User: The target is a glyoxalase-like domain protein from Actinomycetes: MTTTAAITLGAFNMEAEHPTVLAAFWAEFLGSTPNGAGGNVYLEPGPGGFGMFITPASGPRPDRQGAHLDLTVAWGTRTAEVARAVALGATHRWDVLDEVPWVQWSTLADPEGNLFCIAEHPPKA
The starting antibody Fv is: VH: QVQLVQSGAEVKKPGASVKVSCKASGYTFLEHGINWMRQAPGQGLEWMGWIFVFNRWIKYADKFQGRVTFTLDTSISTAYMELSRLRSDDTAVYYCARMTVRKDLGDYWGQGTLVTVSS VL: DVVMTQSPLSLPVTLGQPASISCRSSQSLVNSNGSIWLHWYLQKPGQSPQLLIYKVSNRASGVPDRFSGSGSGTDFTLKISRVEAEDVGVYYCMQAQHEESTFGQGTKLEIK

Computed backbone of the complex, before any changes:
Amino acid sequence: MTTTAAITLGAFNMEAEHPTVLAAFWAEFLGSTPNGAGGNVYLEPGPGGFGMFITPASGPRPDRQGAHLDLTVAWGTRTAEVARAVALGATHRWDVLDEVPWVQWSTLADPEGNLFCIAEHPPKA
Amino acid sequence: QVQLVQSGAEVKKPGASVKVSCKASGYTFLEHGINWMRQAPGQGLEWMGWIFVFNRWIKYADKFQGRVTFTLDTSISTAYMELSRLRSDDTAVYYCARMTVRKDLGDYWGQGTLVTVSS
Amino acid sequence: DVVMTQSPLSLPVTLGQPASISCRSSQSLVNSNGSIWLHWYLQKPGQSPQLLIYKVSNRASGVPDRFSGSGSGTDFTLKISRVEAEDVGVYYCMQAQHEESTFGQGTKLEIK
């Protein structure tokens, strides 16, 4: 239709100490299909519409994480999705609830300690 | 014990800037947002905005947009509010407060910082 | 902007008697999920404000059960069933439903 709607997130890139192990978590959580050779893993886009490249770490892990995934789930499903992520190997860290009316979320660490958020937004009226 | 300790009182001339610090202790700084409010002498409370520490999501009240900046130094668990182009009607006590409305987390405010703008 | 109007602005009360403070908003504070984003704060003399009631009727940590909140939509009430000396101060309602959070003018509660 218009060219202004053409940009989409193709892939999120991550370094990992154990790419195959980390990719197993993300593939199962996101519903993605893993493909890989030589220690690199590509996760084909799942229902969320973006892929991941997970590659061997090239140096020590930074002290401060400068980017994280904000993953949106349907309103009312956040707690169940947190539980599913934990069952797959994530660690629940904290919740932000009742702070603002537009969103509430949980922050988790993946199996290698990378923080990400699972957010839910109240439905539109 | 949760504590928010603010920097000391400031006296400024019109046109200057002020930067108020808010040092948090007794909790994990990343897990909460910070509200900023002010109260002019003899007046009610006025909301200035908030910042969520982890994702740096900021909302400024429109009245202050373009003059106020919220920043963080997470290495020392400190939030900052800077207000520029000060006017005499910016004379107020400035408060930081941890964003917490749930019963089980409590409510915590800094002690307030008096900023006086006079020539 | 959402205007928050408190009534009364000055409230002298006899110790042990009930007190009631009204807050009205110029717009609904009901979120699309049914939650209502109206809060009450108390500022005691010489102190920082403190959260008293959040989301209409939920008492903050450490707040005695003589404080209660009620209301819906645009009309809200804070009640103190039996006023004690420590309840002296200025009470503010505040809405957090809209982009610009706004406070009421304050109600000064005093002991007669």
């Amino acid at each position: 239709m218009t060219t202004t709607a053409a940009i989409t997130l193709g892939a999120f890139n991550m370094e990992a100490e154990h790419p195959t192990v980390l990719a197993a978590f993300w593939a199962e959580f996101l519903g993605s299909t893993p493909n890989g050779a030589g220690g690199n893993v590509y996760l084909e886009p799942g229902p969320g519409g973006f892929g991941m490249f997970i590659t061997p770490a090239s140096g020590p892990r930074p002290d401060r994480q400068g980017a994280h995934l904000d993953l949106t789930v349907a309103w009312g499903t956040r707690t169940a999705e947190v539980a599913r992520a934990v069952a797959l190997g994530a660690t629940h860290r904290w919740d932000v609830l009742d702070e603002v009316p537009w969103v509430q979320w949980s922050t988790l660490a993946d199996p290698e300690g990378n923080l990400f958020c699972i957010a839910e937004h109240p439905p539109k009226a | 014990q949760v504590q928010l300790v603010q920097s000391g009182a400031e006296v400024k001339k019109p046109g200057a800037s002020v930067k108020v610090s808010c040092k948090a202790s007794g909790y994990t700084f990343l897990e909460h947002g910070i509200n900023w409010m002010r109260q002019a002498p003899g007046q009610g409370l006025e909301w200035m905005g908030w910042i969520f520490v982890f994702n740096r999501w900021i909302k400024y009240a429109d009245k202050f947009q373009g003059r106020v900046t919220f920043t963080l130094d997470t290495s020392i668990s400190t939030a900052y509010m800077e207000l520029s182009r000060l006017r005499s009607d910016d004379t107020a006590v400035y408060y930081c407060a941890r964003m917490t409305v749930r019963k089980d987390l409590g409510d915590y405010w800094g002690q307030g910082t008096l900023v006086t703008v006079s020539s | 902007d959402v205007v928050m109007t408190q009534s009364p602005l000055s409230l002298p009360v006899t110790l042990g008697q009930p007190a009631s403070i009204s807050c009205r908003s110029s717009q609904s504070l009901v979120n699309s999920n049914g939650s209502i984003w109206l809060h009450w704060y108390l500022q005691k003399p010489g102190q920082s404000p403190q959260l008293l009631i959040y989301k209409v009727s939920n008492r903050a940590s450490g707040v005695p059960d003589r404080f209660s909140g009620s209301g819906s939509g645009t009309d809200f009430t804070l009640k103190i069933s039996r006023v004690e000396a420590e309840d002296v101060g200025v009470y503010y309602c505040m809405q957090a439903q809209h982009e610009e959070s706004t406070f009421g003018q304050g109600t000064k509660l005093e002991i007669k």
Where does it sit?

Reply: Mainly on the strands and loop running from W94 to W105, where hydrophobic residues surround the acidic D98 and E99. Binder residues carry VH or VL, unprefixed residues are the target's, and numbering is sequential along each chain. All structures and outcomes here are computed, so experiments might show otherwise.

User: Gain, loss or no change from VH N55Q with VL N33D?

Reply: A predicted gain, making this the current lead. VH N55 only grazes H68 and W105, whereas the longer glutamine rests against W105. VL D33 keeps the contact with W75, though not P122 in this model, and VL N31 and VL Q97 settle against P101. The added packing may help, but neither change is tested alone.

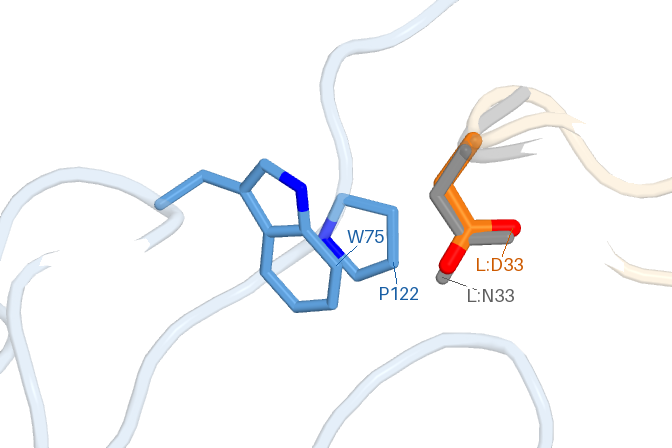
VL N33D beside W75 and P122, with the old side chain gray, the new one orange and target residues blue. Here and below, any dashes link polar atoms that lie close in one sampled model; a bond that most other predictions lack is treated as absent in the text.

User: Is VL S35K with VL W37F expected to increase affinity?

Reply: Yes, an increase is expected, and both carry forward. VL S35 has no stable contact, while lysine reaches D98 for a salt bridge and hydrogen-bonds to Q104. The smaller ring at framework position VL 37 keeps D98 and P101 but releases E99 and V100. The new charge pair plausibly outweighs the lost packing.

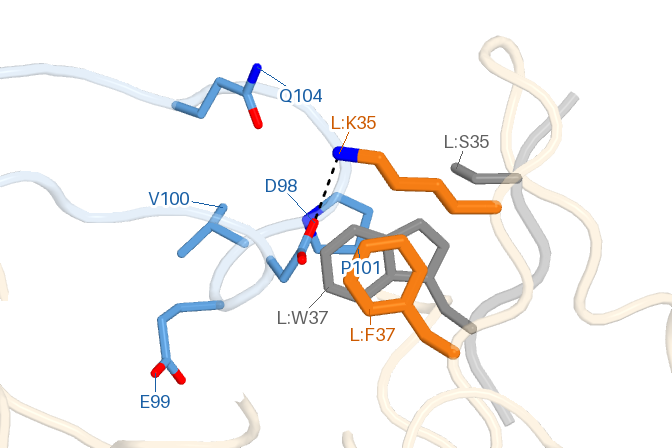
VL W37F and VL S35K with D98, E99, V100, P101 and Q104.

User: Will VH F52L with VL D33I let the binder engage more strongly?

Reply: No, far less strongly, by prediction. In CDR-H2, VH F52 spans V96, E99, V100 and W105, but leucine reaches only W105, suggesting that the ring's breadth matters. VL I33 lies against W75 and P122, while VL N31 loses its hold on P101.

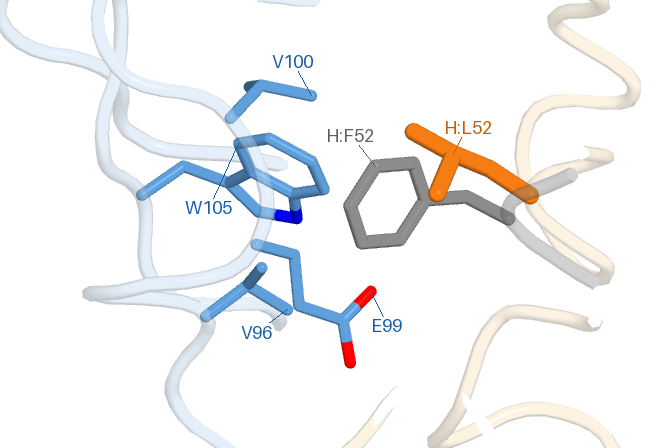
VH F52L with V96, E99, V100 and W105.

User: Gain, loss or no change from VH F52W, VH R56E, VH T100H and VL N31W?

Reply: A predicted loss, despite attractive new contacts. VH E56 turns a like-charge encounter with R64 into a salt bridge, VL W31 adds hydrogen bonds to the backbone of P122 and P123, and VH H100 keeps the backbone bond to E99. VH W52 and VH W57 both miss V100, but the contacts don't clearly explain the result.

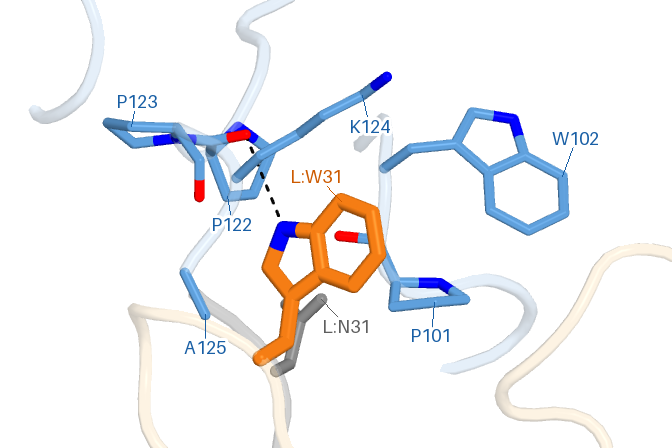
VL N31W with P101, W102 and P122 through A125.

User: Are VH W50V, VH F52Y, VH Q55V and VL K55Y expected to increase affinity?

Reply: No, a large decrease is expected. VL Y55 exchanges a salt bridge with D98 for a hydrogen bond to its backbone, and the small VH V50 loses tryptophan's contact with V100. VH Y52 hydrogen-bonds to E99 and VH V55 adds H68, apparently too little to compensate.

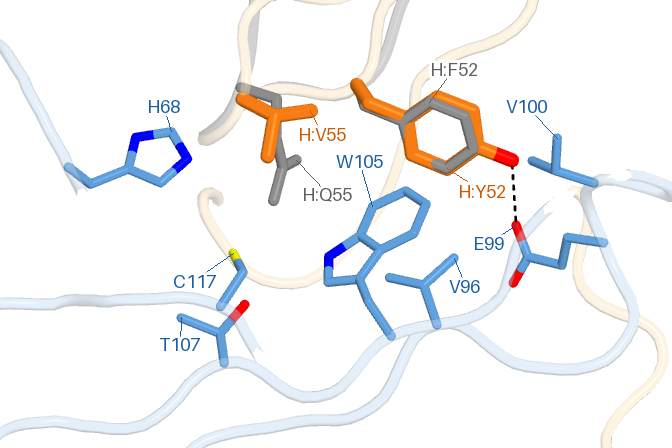
VH F52Y and VH Q55V with H68, V96, E99, V100 and W105.

User: Will VH F54Q with VH W57I strengthen engagement?

Reply: No, modelled binding is much weaker. VH F54 covers H68, W94, T107, L115 and C117, whereas glutamine keeps only H68 and a hydrogen bond to T107. VH I57 gives up tryptophan's contacts with V100, V103 and W105. These largely hydrophobic patches seem to need broad rings.

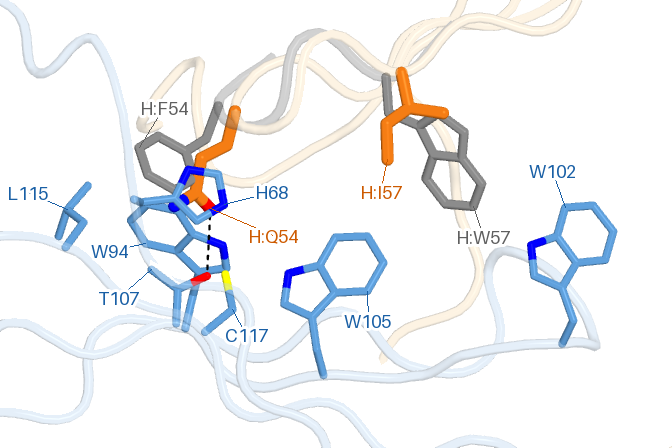
VH F54Q and VH W57I with H68, W94, W102, W105, T107 and L115.

User: Gain, loss or no change from VH W50Y, VH F54Y, VH W57R and VH T100K?

Reply: A large predicted loss. The design cannot be placed reliably, so its contacts are unknown. It alters three aromatics that rest on residues such as W94 and V100, and adds two positive charges; any of these could contribute.

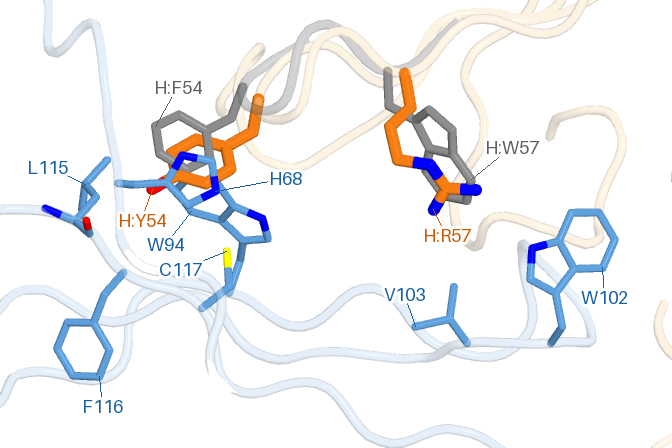
VH F54Y and VH W57R, overlaid on the earlier design's pose, with H68, W94, W102, V103 and L115.

User: Is VH F52M with VH F54Y expected to raise affinity?

Reply: No, a steep drop is expected. Methionine keeps V100 and W105 but loses V96 and E99, tyrosine loses T107 and C117, and VH W57 slips off V100 and V103. A flexible chain may replace the ring poorly, and the added hydroxyl may fit badly.

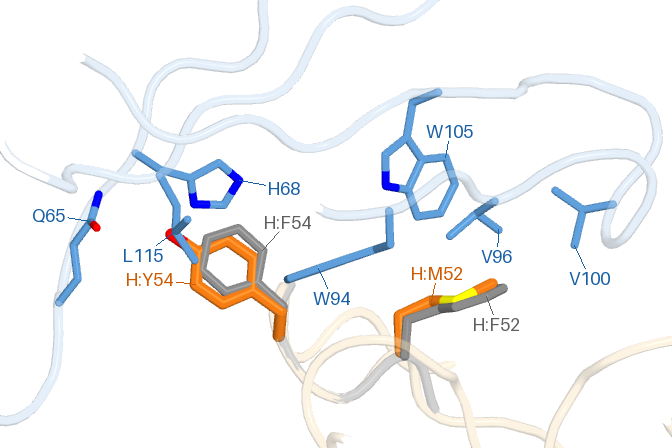
VH F54Y and VH F52M with H68, W94, V96, V100, W105 and L115.

User: Will VH Q55N, VH K103E, VL F37W and VL E99I tighten binding?

Reply: No, predicted binding is far weaker, with no trustworthy pose. Two changes undo earlier ones, next to W105 and to D98 and P101. VH K103 and VL E99 have little or no target contact in the current lead, so the cause is unclear.

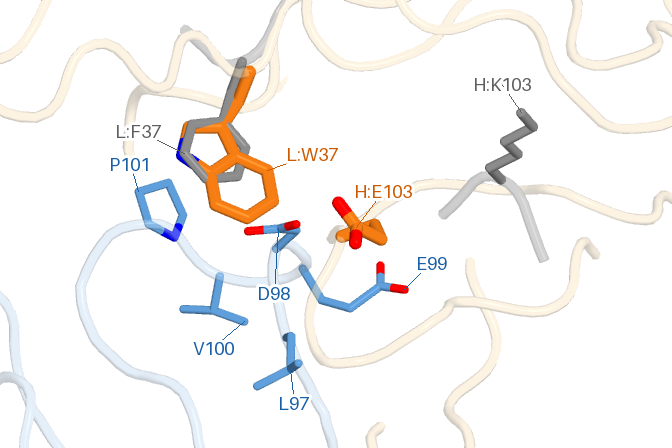
VL F37W and VH K103E, overlaid on the earlier design's pose, with L97 through P101.

User: Gain, loss or no change from VH E31Y with VL D33R?

Reply: A large computed loss. VH Y31 lies against W94, as glutamate does. VL R33 leaves W75 and bonds to the backbone of P101, while VL N31 and VL Q97 lose that proline. The long arginine may be displacing its neighbours.

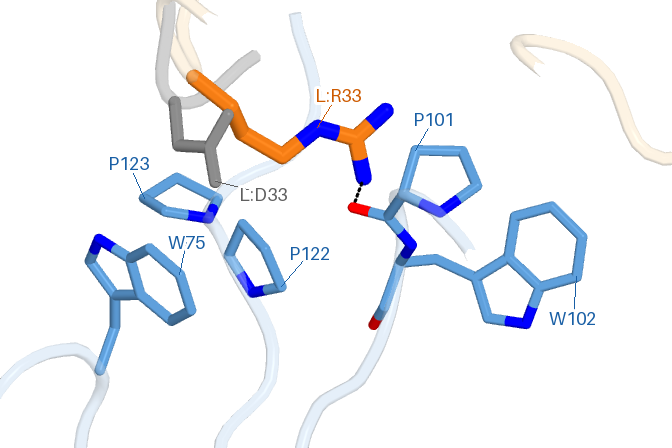
VL D33R with W75, P101, W102, P122 and P123.

User: Are VH G33A, VH M99L, VL Q97S and VL E100P expected to increase affinity?

Reply: Yes, an increase is expected, and this becomes the current lead. VH A33 comes just within reach of E99, VH L99 and VL S97 draw back from E99 and P101 respectively, and VL 100 remains out of contact. Elsewhere, VH E31 gains a salt bridge with R93 and VH W57 meets W102, though some contacts go, including the backbone bond from VH T100 to E99. The benefit may be indirect, since alanine and proline restrict backbone motion.

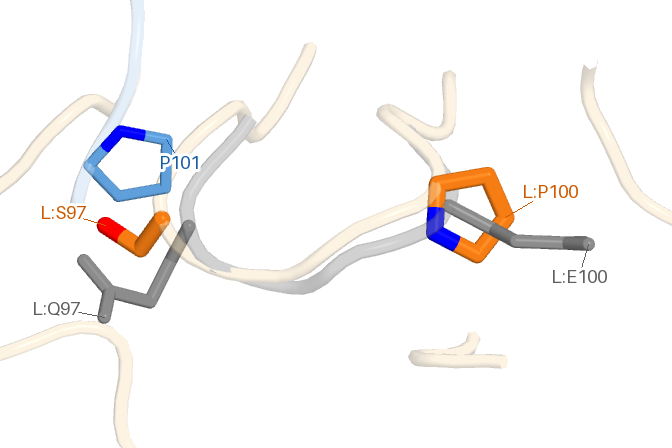
VL Q97S and VL E100P with P101.

User: Will VH L30I with VH E31W let the binder engage more strongly?

Reply: No, much less strongly in the prediction, which finds no dependable pose. Both original residues lean on W94, and tryptophan cannot replace glutamate's salt bridge with R93. Lost charge pairing or crowding is a possible cause.

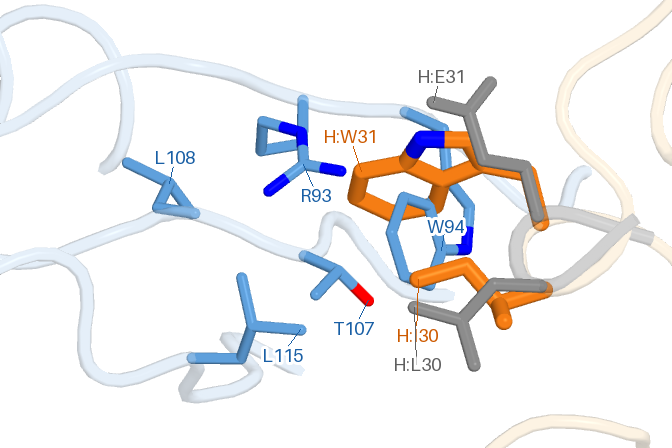
VH E31W and VH L30I, overlaid on the earlier design's pose, with R93, W94, T107, L108 and L115.

User: Gain, loss or no change from VH T100Y with VL K35Q?

Reply: A large predicted loss. VH Y100 gains contact with D98, and VH H32 and VH A33 bond to E99. However, the neutral VL Q35 only brushes D98, and both that salt bridge and the one from VH E31 to R93 disappear. The charge pairs seem worth more than their replacements.

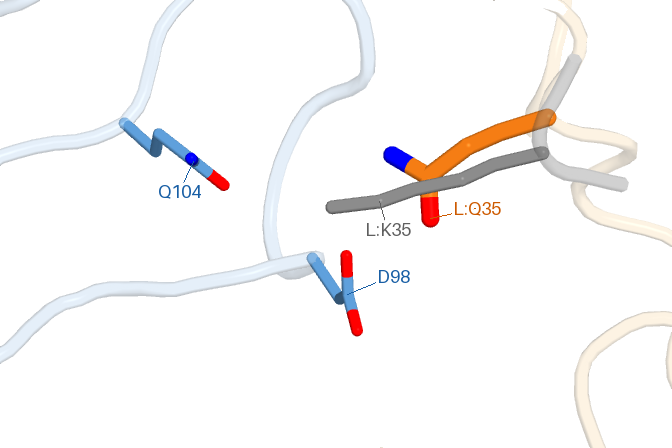
VL K35Q with D98 and Q104.

User: Is VH T100V with VL K35E expected to improve affinity?

Reply: No, a large decrease is expected. Valine, like threonine, only skims E99. VL E35 loses D98, whose negative charge it shares, and the R93 bridge goes again. This supports a positive charge at VL 35, although both designs that remove it also change VH T100.

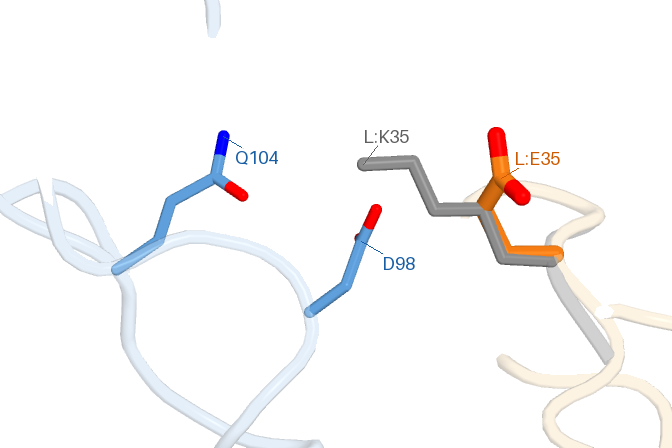
VL K35E with D98 and Q104.

User: Will VH E31T, VH F54Q, VL N31Y and VL S97Y strengthen engagement?

Reply: No, it is predicted to be far weaker, and the pose is too uncertain to read. The design removes the partner of R93 and the ring covering H68, W94 and L115, while adding bulk near P101. Their effects cannot be separated.

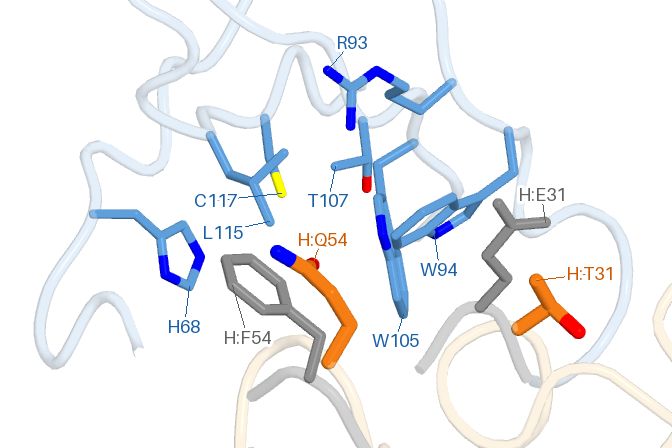
VH F54Q and VH E31T with H68, R93, W94, W105 and L115.

User: Which design comes out best?

Reply: The one combining VH G33A, VH N55Q and VH M99L with VL N33D, VL S35K, VL W37F, VL Q97S and VL E100P. It is predicted to bind far better than the start, with a confidently modelled interface.
Its sequence is: VH: QVQLVQSGAEVKKPGASVKVSCKASGYTFLEHAINWMRQAPGQGLEWMGWIFVFQRWIKYADKFQGRVTFTLDTSISTAYMELSRLRSDDTAVYYCARLTVRKDLGDYWGQGTLVTVSS VL: DVVMTQSPLSLPVTLGQPASISCRSSQSLVNSDGKIFLHWYLQKPGQSPQLLIYKVSNRASGVPDRFSGSGSGTDFTLKISRVEAEDVGVYYCMQASHEPSTFGQGTKLEIK

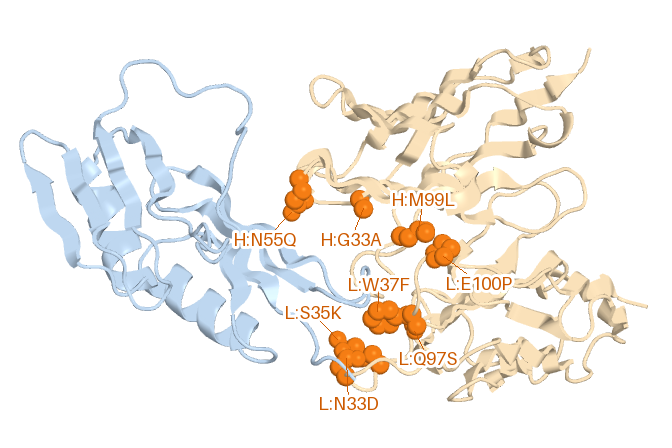
The whole final complex, with the target pale blue, the binder pale orange and side chains that differ from the start as orange spheres.

User: What does this target want from a binder?

Reply: The predictions favor aromatic packing flanked by matched charges, though changes always come in groups, so single-position preferences are inferences. VH F52 covers V96, V100 and W105; VH F54 covers H68, W94 and L115; and VH W57 covers V100, W102, V103 and W105. VH L30 and VH Q55 add packing against W94 and W105 respectively.

D98 is best served by two positive partners, VL K35 and VL K55, and R93 by the acidic VH E31. VL F37 supplies a compact ring beside D98 and P101, and VL D33 a short polar side chain beside W75 and P122.

The predictions disfavor replacing those three VH aromatics, even with other rings, removing either lysine's charge, or adding bulk at VH 31, VL 31 or VL 33. Extra contacts alone do not ensure better predicted binding.